The starting design was a 64-residue minibinder that laid its first helix against a helical face of the target, a bacterial DUF86 domain-containing protein. All the complexes here were modeled, so both the structures and the binding outcomes are predictions rather than measurements.

Target: MVPLGIDREKIALQLERLEEYLKELEDIKERFKKGEEDKALLPAVERLLQITTEECLNIGSHLIAGLGLKRADTYKEVFVRLKDAGIISGKLGTVMEEFASFRNRLVHLYYEVSRKEIISKLEETGFLREFAQQILAYLEKNQT

Starting binder: MDKFLIRFARIIIFFFSSPEANPEVVASFLKKLIESLEKSPNDGLKEYLRELRKILRKILKKQQ

Backbone model:
């Protein structure tokens, strides 16, 4: 099911955590569409966006190490390496780099992240599902 | 029974329940997974196999 350098149990756990976080994000996204926007939910959205992006980074780092790809020294470089290796598409790689930048701003520049930016990024979480799809497709194609 | 295959089938059903970026690769992936699960039949897999076949049929229909 997976390439030889990839830990089966670890990658499954990482994907299950991503699933859990995406379920929560998508639930809040649906509530906002129904007009149930509540500013008390924004800290939860911020937290979920941060940890969901971090899980994507963990998956990417796992593949980089397990496949022997060039080391990434920054979060954005993780997705650059995946893109250059053909594991994810160029468009998805660019979007994931933007998620990494956004995560860094949440952690280091918290007061500069507006409510509008958080909601805008919540609208883009479909790309996080696509990331998992492309990772899974790659793992199947390159299994040993 | 292989718990790992059931675990991955569930993960795949969740992530592939919405639009796909590369349907040809996804179809090849699902075909191989379904064949593997059919070779090791388990009553607990019946509903997962039904869902995986449903997803595969939707993808193959779009390719035409």

The binder's Ile11 and Phe15 sat on a greasy patch around the target's Leu15 and Leu136, while its Arg7 and Arg10 paired with nearby glutamates. From the second helix, Phe29 reached the target's Glu140. Each step mutated the working design, meaning the best binder so far.

The first step was Phe29Leu, which shrank the side chain resting on target Glu140. Placed in the working design, it shifted predicted binding unfavorably. The leucine kept that contact and added target Leu136, but the binder's Arg7 lost its salt bridge to target Glu9. The smaller side chain may have changed how the helices sat.

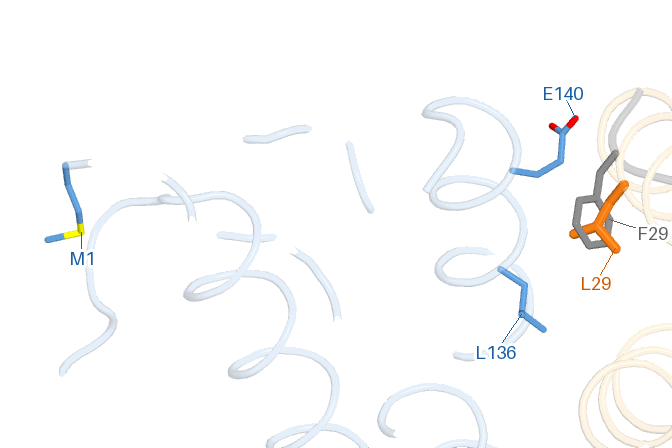
Phe29Leu near target Met1, Leu136 and Glu140, with the old side chain in gray, the new one in orange and target residues in blue. The close-ups each come from a single predicted structure, whose polar contacts are dashed; a bond that most other predictions lack is treated as absent in the text.

Phe8Leu replaced a first-helix ring that touched target Met1. This weakened predicted affinity. Leu8 found no lasting partner, and the binder's Phe4 came off target Arg8, suggesting that this end of the helix relied on the ring in this version of the design.

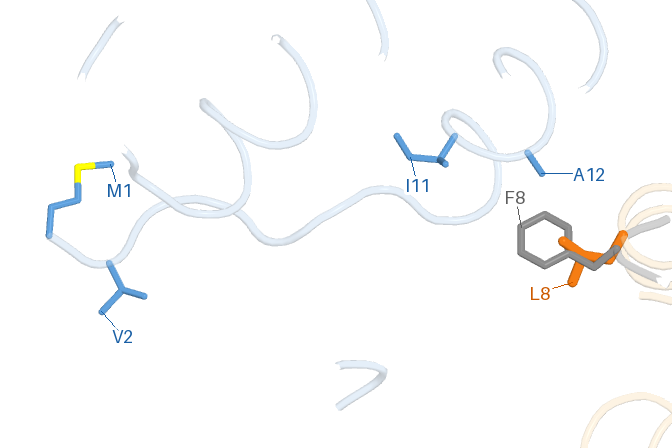
Phe8Leu beside target Met1, Val2, Ile11 and Ala12.

Next came Phe4Arg/Phe15Gly/Ser18Leu. Phe4 lay against target Arg8, Phe15 nestled among target Leu15, Leu18, Leu22, Ala132 and Leu136, and Ser18, in the loop, grazed target Arg129 and Gln133. Basically, the trio pushed predicted binding far downward, leaving no reliable pose. Stripping away the Phe15 ring is the likeliest cause, though it wasn't tested alone.

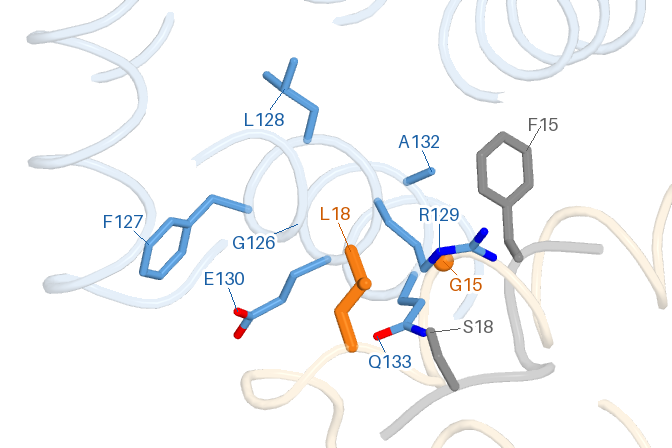
Phe15Gly and Ser18Leu laid onto the earlier design's pose, near target Arg129, Ala132 and Gln133.

Glu20Val changed a loop residue that only brushed target Gln133. Here, predicted binding stayed about where it was. Valine settled against that glutamine, apparently too peripheral a gain to matter.

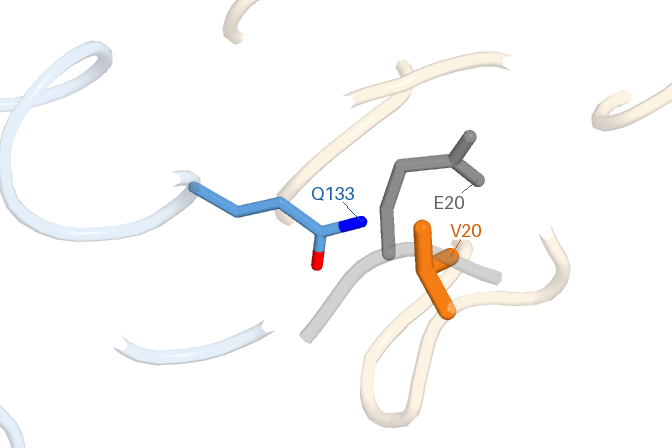
Glu20Val next to target Gln133.

Phe15Glu/Phe29Leu altered both the ring among the target's leucines and the ring on its Glu140. In this variant, predicted recognition of the target was far poorer, with no convincing placement. Phe29Leu had already hurt alone, and a carboxylate among leucines probably added a steep cost, since burying a charge strips it of water.

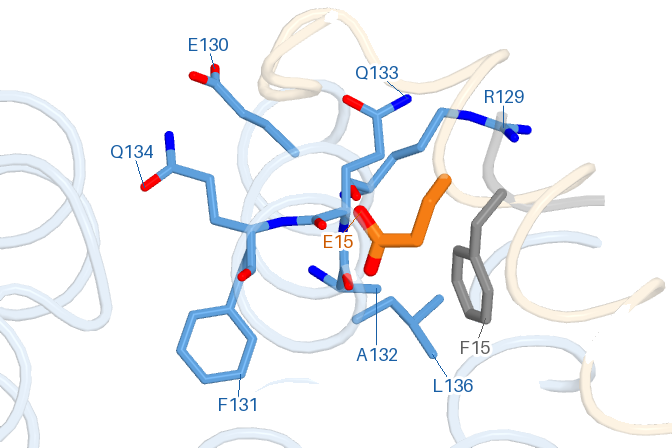
Phe15Glu laid onto the earlier design's pose, near target Arg129, Ala132, Gln133 and Leu136.

Ser18Gly removed the small loop side chain skimming target Arg129 and Gln133. I'd call it neutral for predicted binding. Glycine made the same glancing contacts, so the hydroxyl seemed to contribute little.

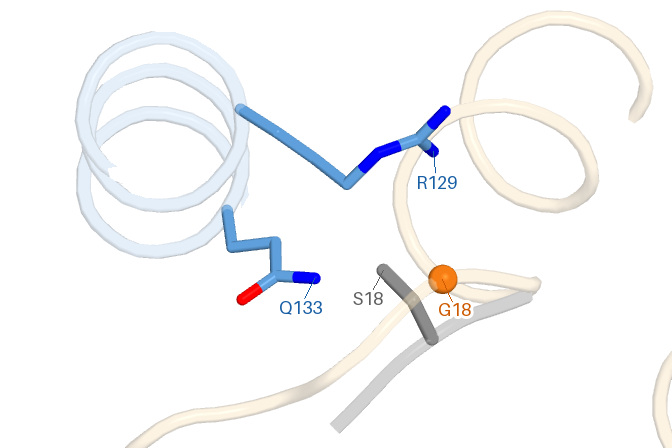
Ser18Gly beside target Arg129 and Gln133.

Phe4Thr/Ser36Arg changed the ring on target Arg8 and a second-helix serine with no regular partner. The pair shifted predicted binding favorably and joined the working design. Thr4 still touched Arg8, while Arg36 formed a salt bridge with target Glu140 and reached Gln143. The binder's Phe8 also picked up target Ile11, although Arg7 let go of target Glu9. The new charge pair is an appealing explanation, but either mutation could have helped.

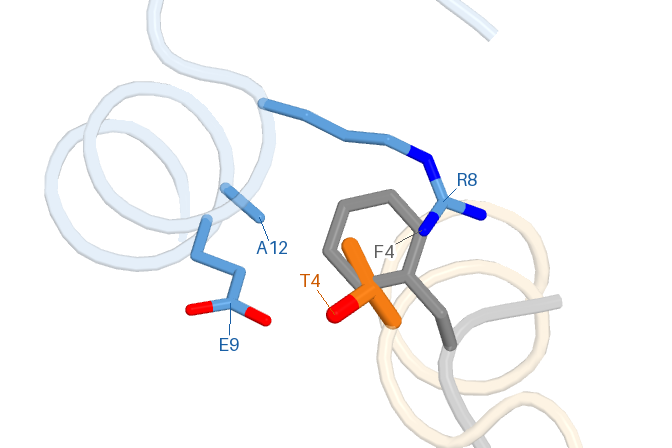
Phe4Thr near target Arg8, Glu9 and Ala12.

Ala21Gly trimmed a loop methyl group that scarcely reached target Gln133. It improved predicted affinity greatly and was carried forward. Gly21 itself only skimmed target Glu130, but its neighbors moved in: the Ser18 backbone hydrogen-bonded to target Gln133, and Glu20 leaned on target Gly126 and Arg129. Glycine allows backbone angles that alanine resists, which probably let the loop fit more closely.

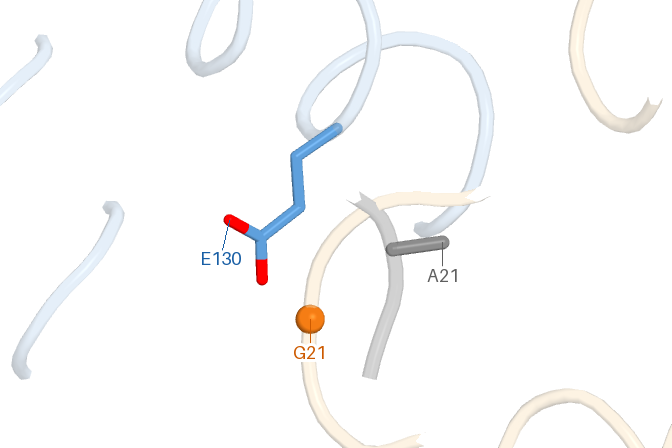
Ala21Gly near target Glu130, with the old binder laid onto the new pose.

Arg10Lys swapped the residue bridging to target Glu16 and Glu19. Basically, it moved predicted binding nowhere, even though lysine held neither salt bridge. Perhaps those pairs were worth little, or a nearby positive charge was enough.

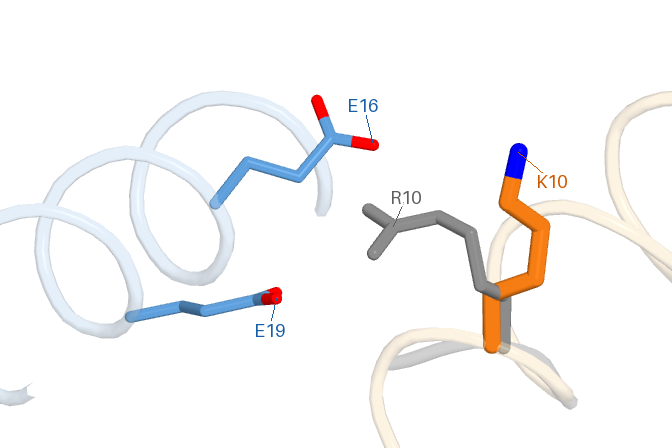
Arg10Lys facing target Glu16 and Glu19.

Phe15Trp/Ser18Leu enlarged both the ring among the target's leucines and the loop serine, which now lay on target Arg129 with its backbone bonded to Gln133. This time predicted binding got worse. The tryptophan reached target Leu128 and Arg129 but lost target Leu15, while the new leucine kept the serine's contacts. The larger ring may have fitted less well, though the loop change could share the blame.

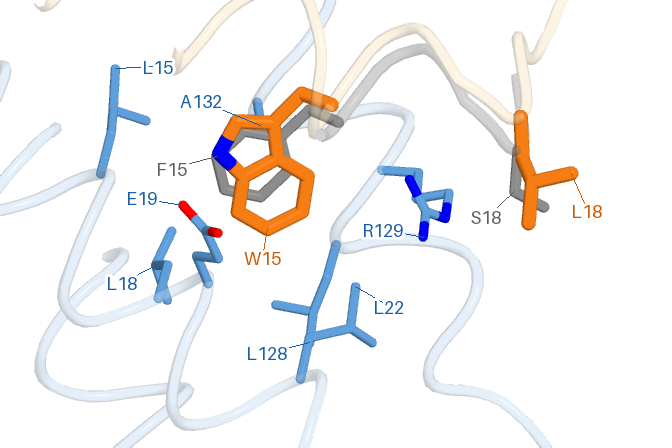
Phe15Trp and Ser18Leu with target Leu15, Leu18, Leu22, Leu128 and Arg129.

Phe8Asp/Phe15Arg put charges in place of Phe8, by now against target Arg8, Ile11, Ala12 and Leu136, and of Phe15 in its leucine-lined hollow. Predicted recognition in this variant was far poorer, and no dependable pose emerged. Both sites are largely nonpolar and presumably offered little to compensate a buried charge.

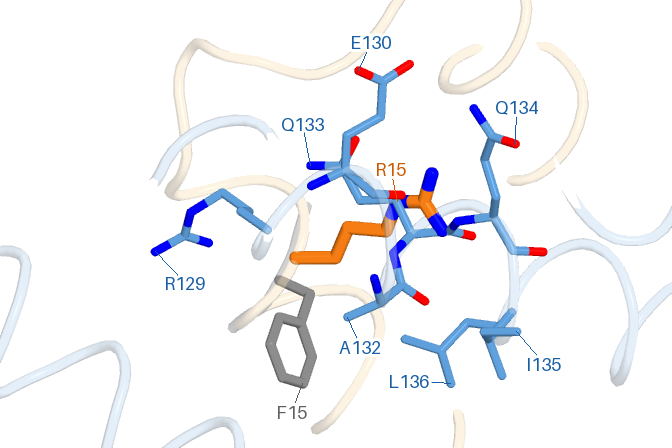
Phe15Arg laid onto the earlier design's pose, near target Arg129, Ala132, Gln133 and Leu136.

Phe29Leu then returned, with the ring now covering target Ala137 and Glu140. I'd call it a heavy loser for predicted binding. Leucine kept only Ala137, and the binder's Ser18 lost its hold on target Arg129 and Gln133. As before, contacts changed far from the mutation, hinting that the ring helped position the whole binder.

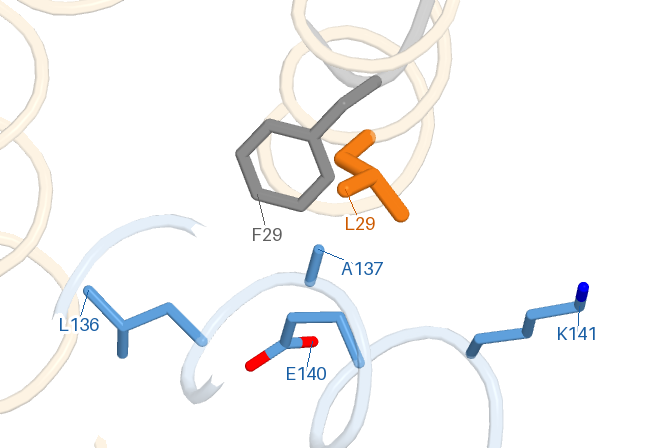
Phe29Leu beside target Leu136, Ala137, Glu140 and Lys141.

Leu5Ala/Ser18Lys/Glu35Ser changed two helix residues with no lasting target contact, plus the loop serine at target Arg129 and Gln133. Together they shifted predicted binding favorably and entered the working design. Lys18 kept the backbone hydrogen bond and added a salt bridge to target Glu26, despite lying near the like-charged Arg129. The binder's Ile12 also gained target Glu140. Ala5 and Ser35 stayed out of contact, so the lysine is a plausible contributor, though it was never isolated.

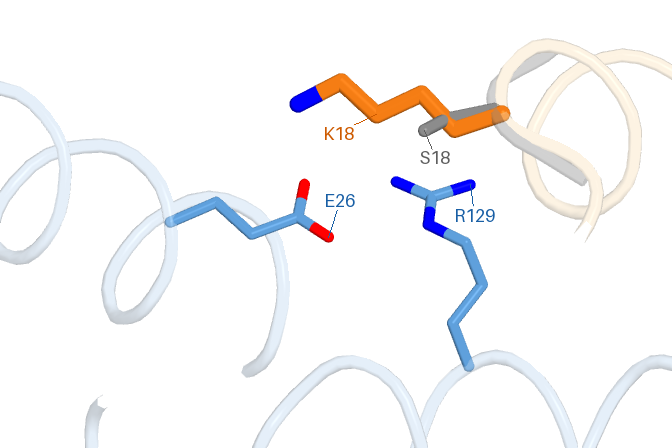
Ser18Lys with target Glu26 and Arg129.

Arg7Leu/Arg36Asn replaced two arginines: Arg7 lay on target Ala12 and paired with Glu16, and Arg36 paired with target Glu140. The change weakened predicted affinity. Leu7 kept the packing without the charge, and Asn36 lost touch with the target. Giving up salt bridges to this acidic surface probably hurt, but their separate worth is unknown.

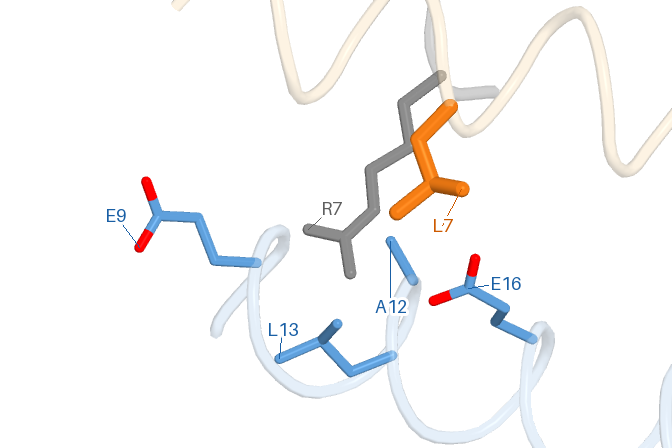
Arg7Leu near target Glu9, Ala12, Leu13 and Glu16.

Thr4Ile/Phe8Gln changed a threonine that grazed target Arg8 and the ring spanning target Arg8, Ile11, Ala12 and Leu136. Basically, this pushed predicted binding sharply downward. Ile4 met target Glu9, but Gln8 held on to nothing, and the binder's Ile11 slipped off target Leu136. A polar amide likely suited this greasy spot poorly, although Ile4 may have played a part.

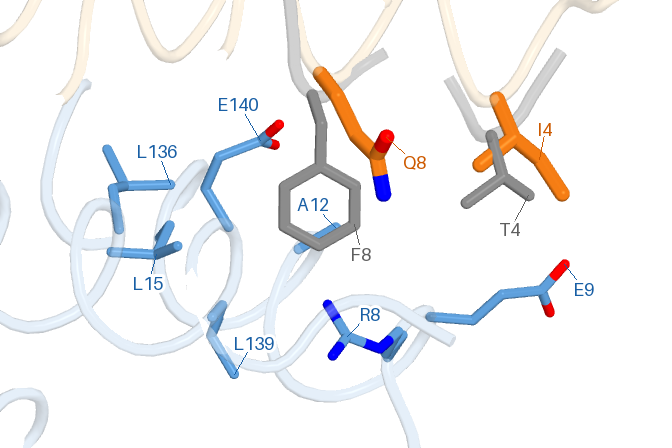
Phe8Gln and Thr4Ile near target Arg8, Glu9, Ala12 and Leu136.

Arg10Phe/Glu20Leu replaced the arginine paired with target Glu16 and Glu19, and the loop glutamate resting on target Gly126, Arg129 and Glu130. With these, predicted binding got much worse. Phe10 found no stable partner, while Leu20 lost Glu130 but kept its backbone bond to target Gln133. Since lysine was tolerated at position 10, losing the positive charge may have mattered more than losing the bridges. Position 20 had accepted valine, but before the loop moved in, so it remains a suspect too.

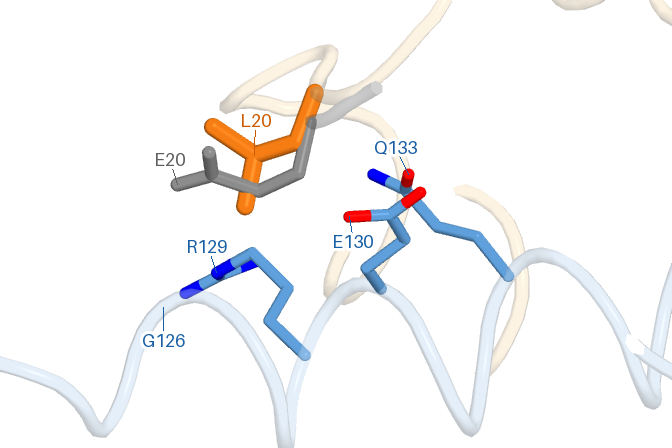
Glu20Leu beside target Gly126, Arg129, Glu130 and Gln133.

Phe8Leu came up again, with the ring now on target Arg8, Ile11, Ala12 and Leu136. In this variant, predicted recognition was essentially intact. Leucine touched only Ala12, but the binder's Asp2 gained a salt bridge to target Arg8, and its Arg7 reached target Leu13. Those gains may have offset the loss, though the contacts don't fully explain why the same mutation had hurt earlier.

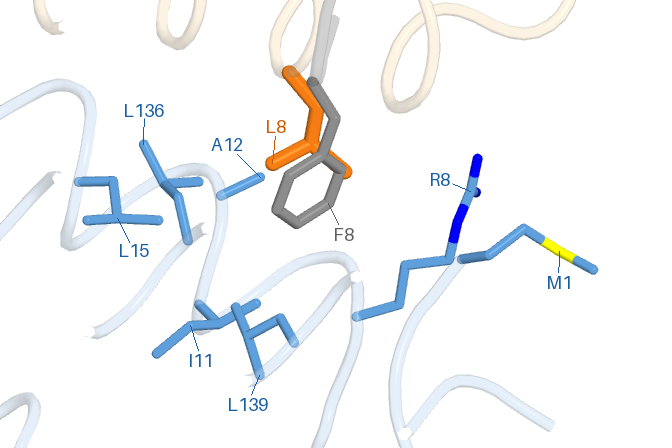
Phe8Leu near target Arg8, Ile11, Ala12 and Leu136.

The best design overall carried Phe4Thr/Leu5Ala/Ser18Lys/Ala21Gly/Glu35Ser/Ser36Arg. It was predicted to bind far better than the starting design, with a confidently modeled interface.

Final binder: MDKTAIRFARIIIFFFSKPEGNPEVVASFLKKLISRLEKSPNDGLKEYLRELRKILRKILKKQQ

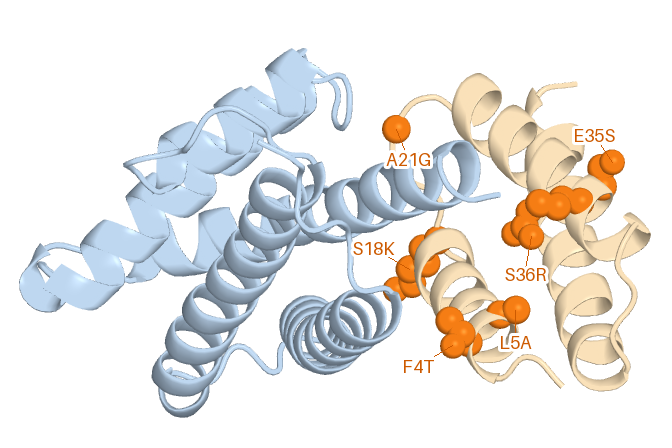
The final complex, with the target in pale blue, the binder in pale orange and the side chains that differ from the start as orange spheres.

For this target, the predictions favor a hydrophobic core centered on the binder's Phe15, seated among target Leu15, Leu18, Leu22 and Leu136. Every variant that replaced that ring fared worse, though each carried other mutations too. The binder's Ile11, Ile12, Phe14 and Phe16 surround it but were never varied. Position 8 seems to want a nonpolar side chain, with phenylalanine the safer choice, and position 29 preferred phenylalanine to leucine in both settings.

Around that core, the predictions favor positive charges facing the target's glutamates: Arg7 at Glu16, arginine or lysine at position 10 near Glu16 and Glu19, Lys18 at Glu26, and Arg36 at Glu140. The clearest single gain came from Gly21, which appears to let the loop settle against target Arg129 and Gln133. They argue against charged or polar side chains at binder positions 8 and 15, against shrinking Phe29 or resizing Phe15, and against trading the charged rim for neutral or greasy residues.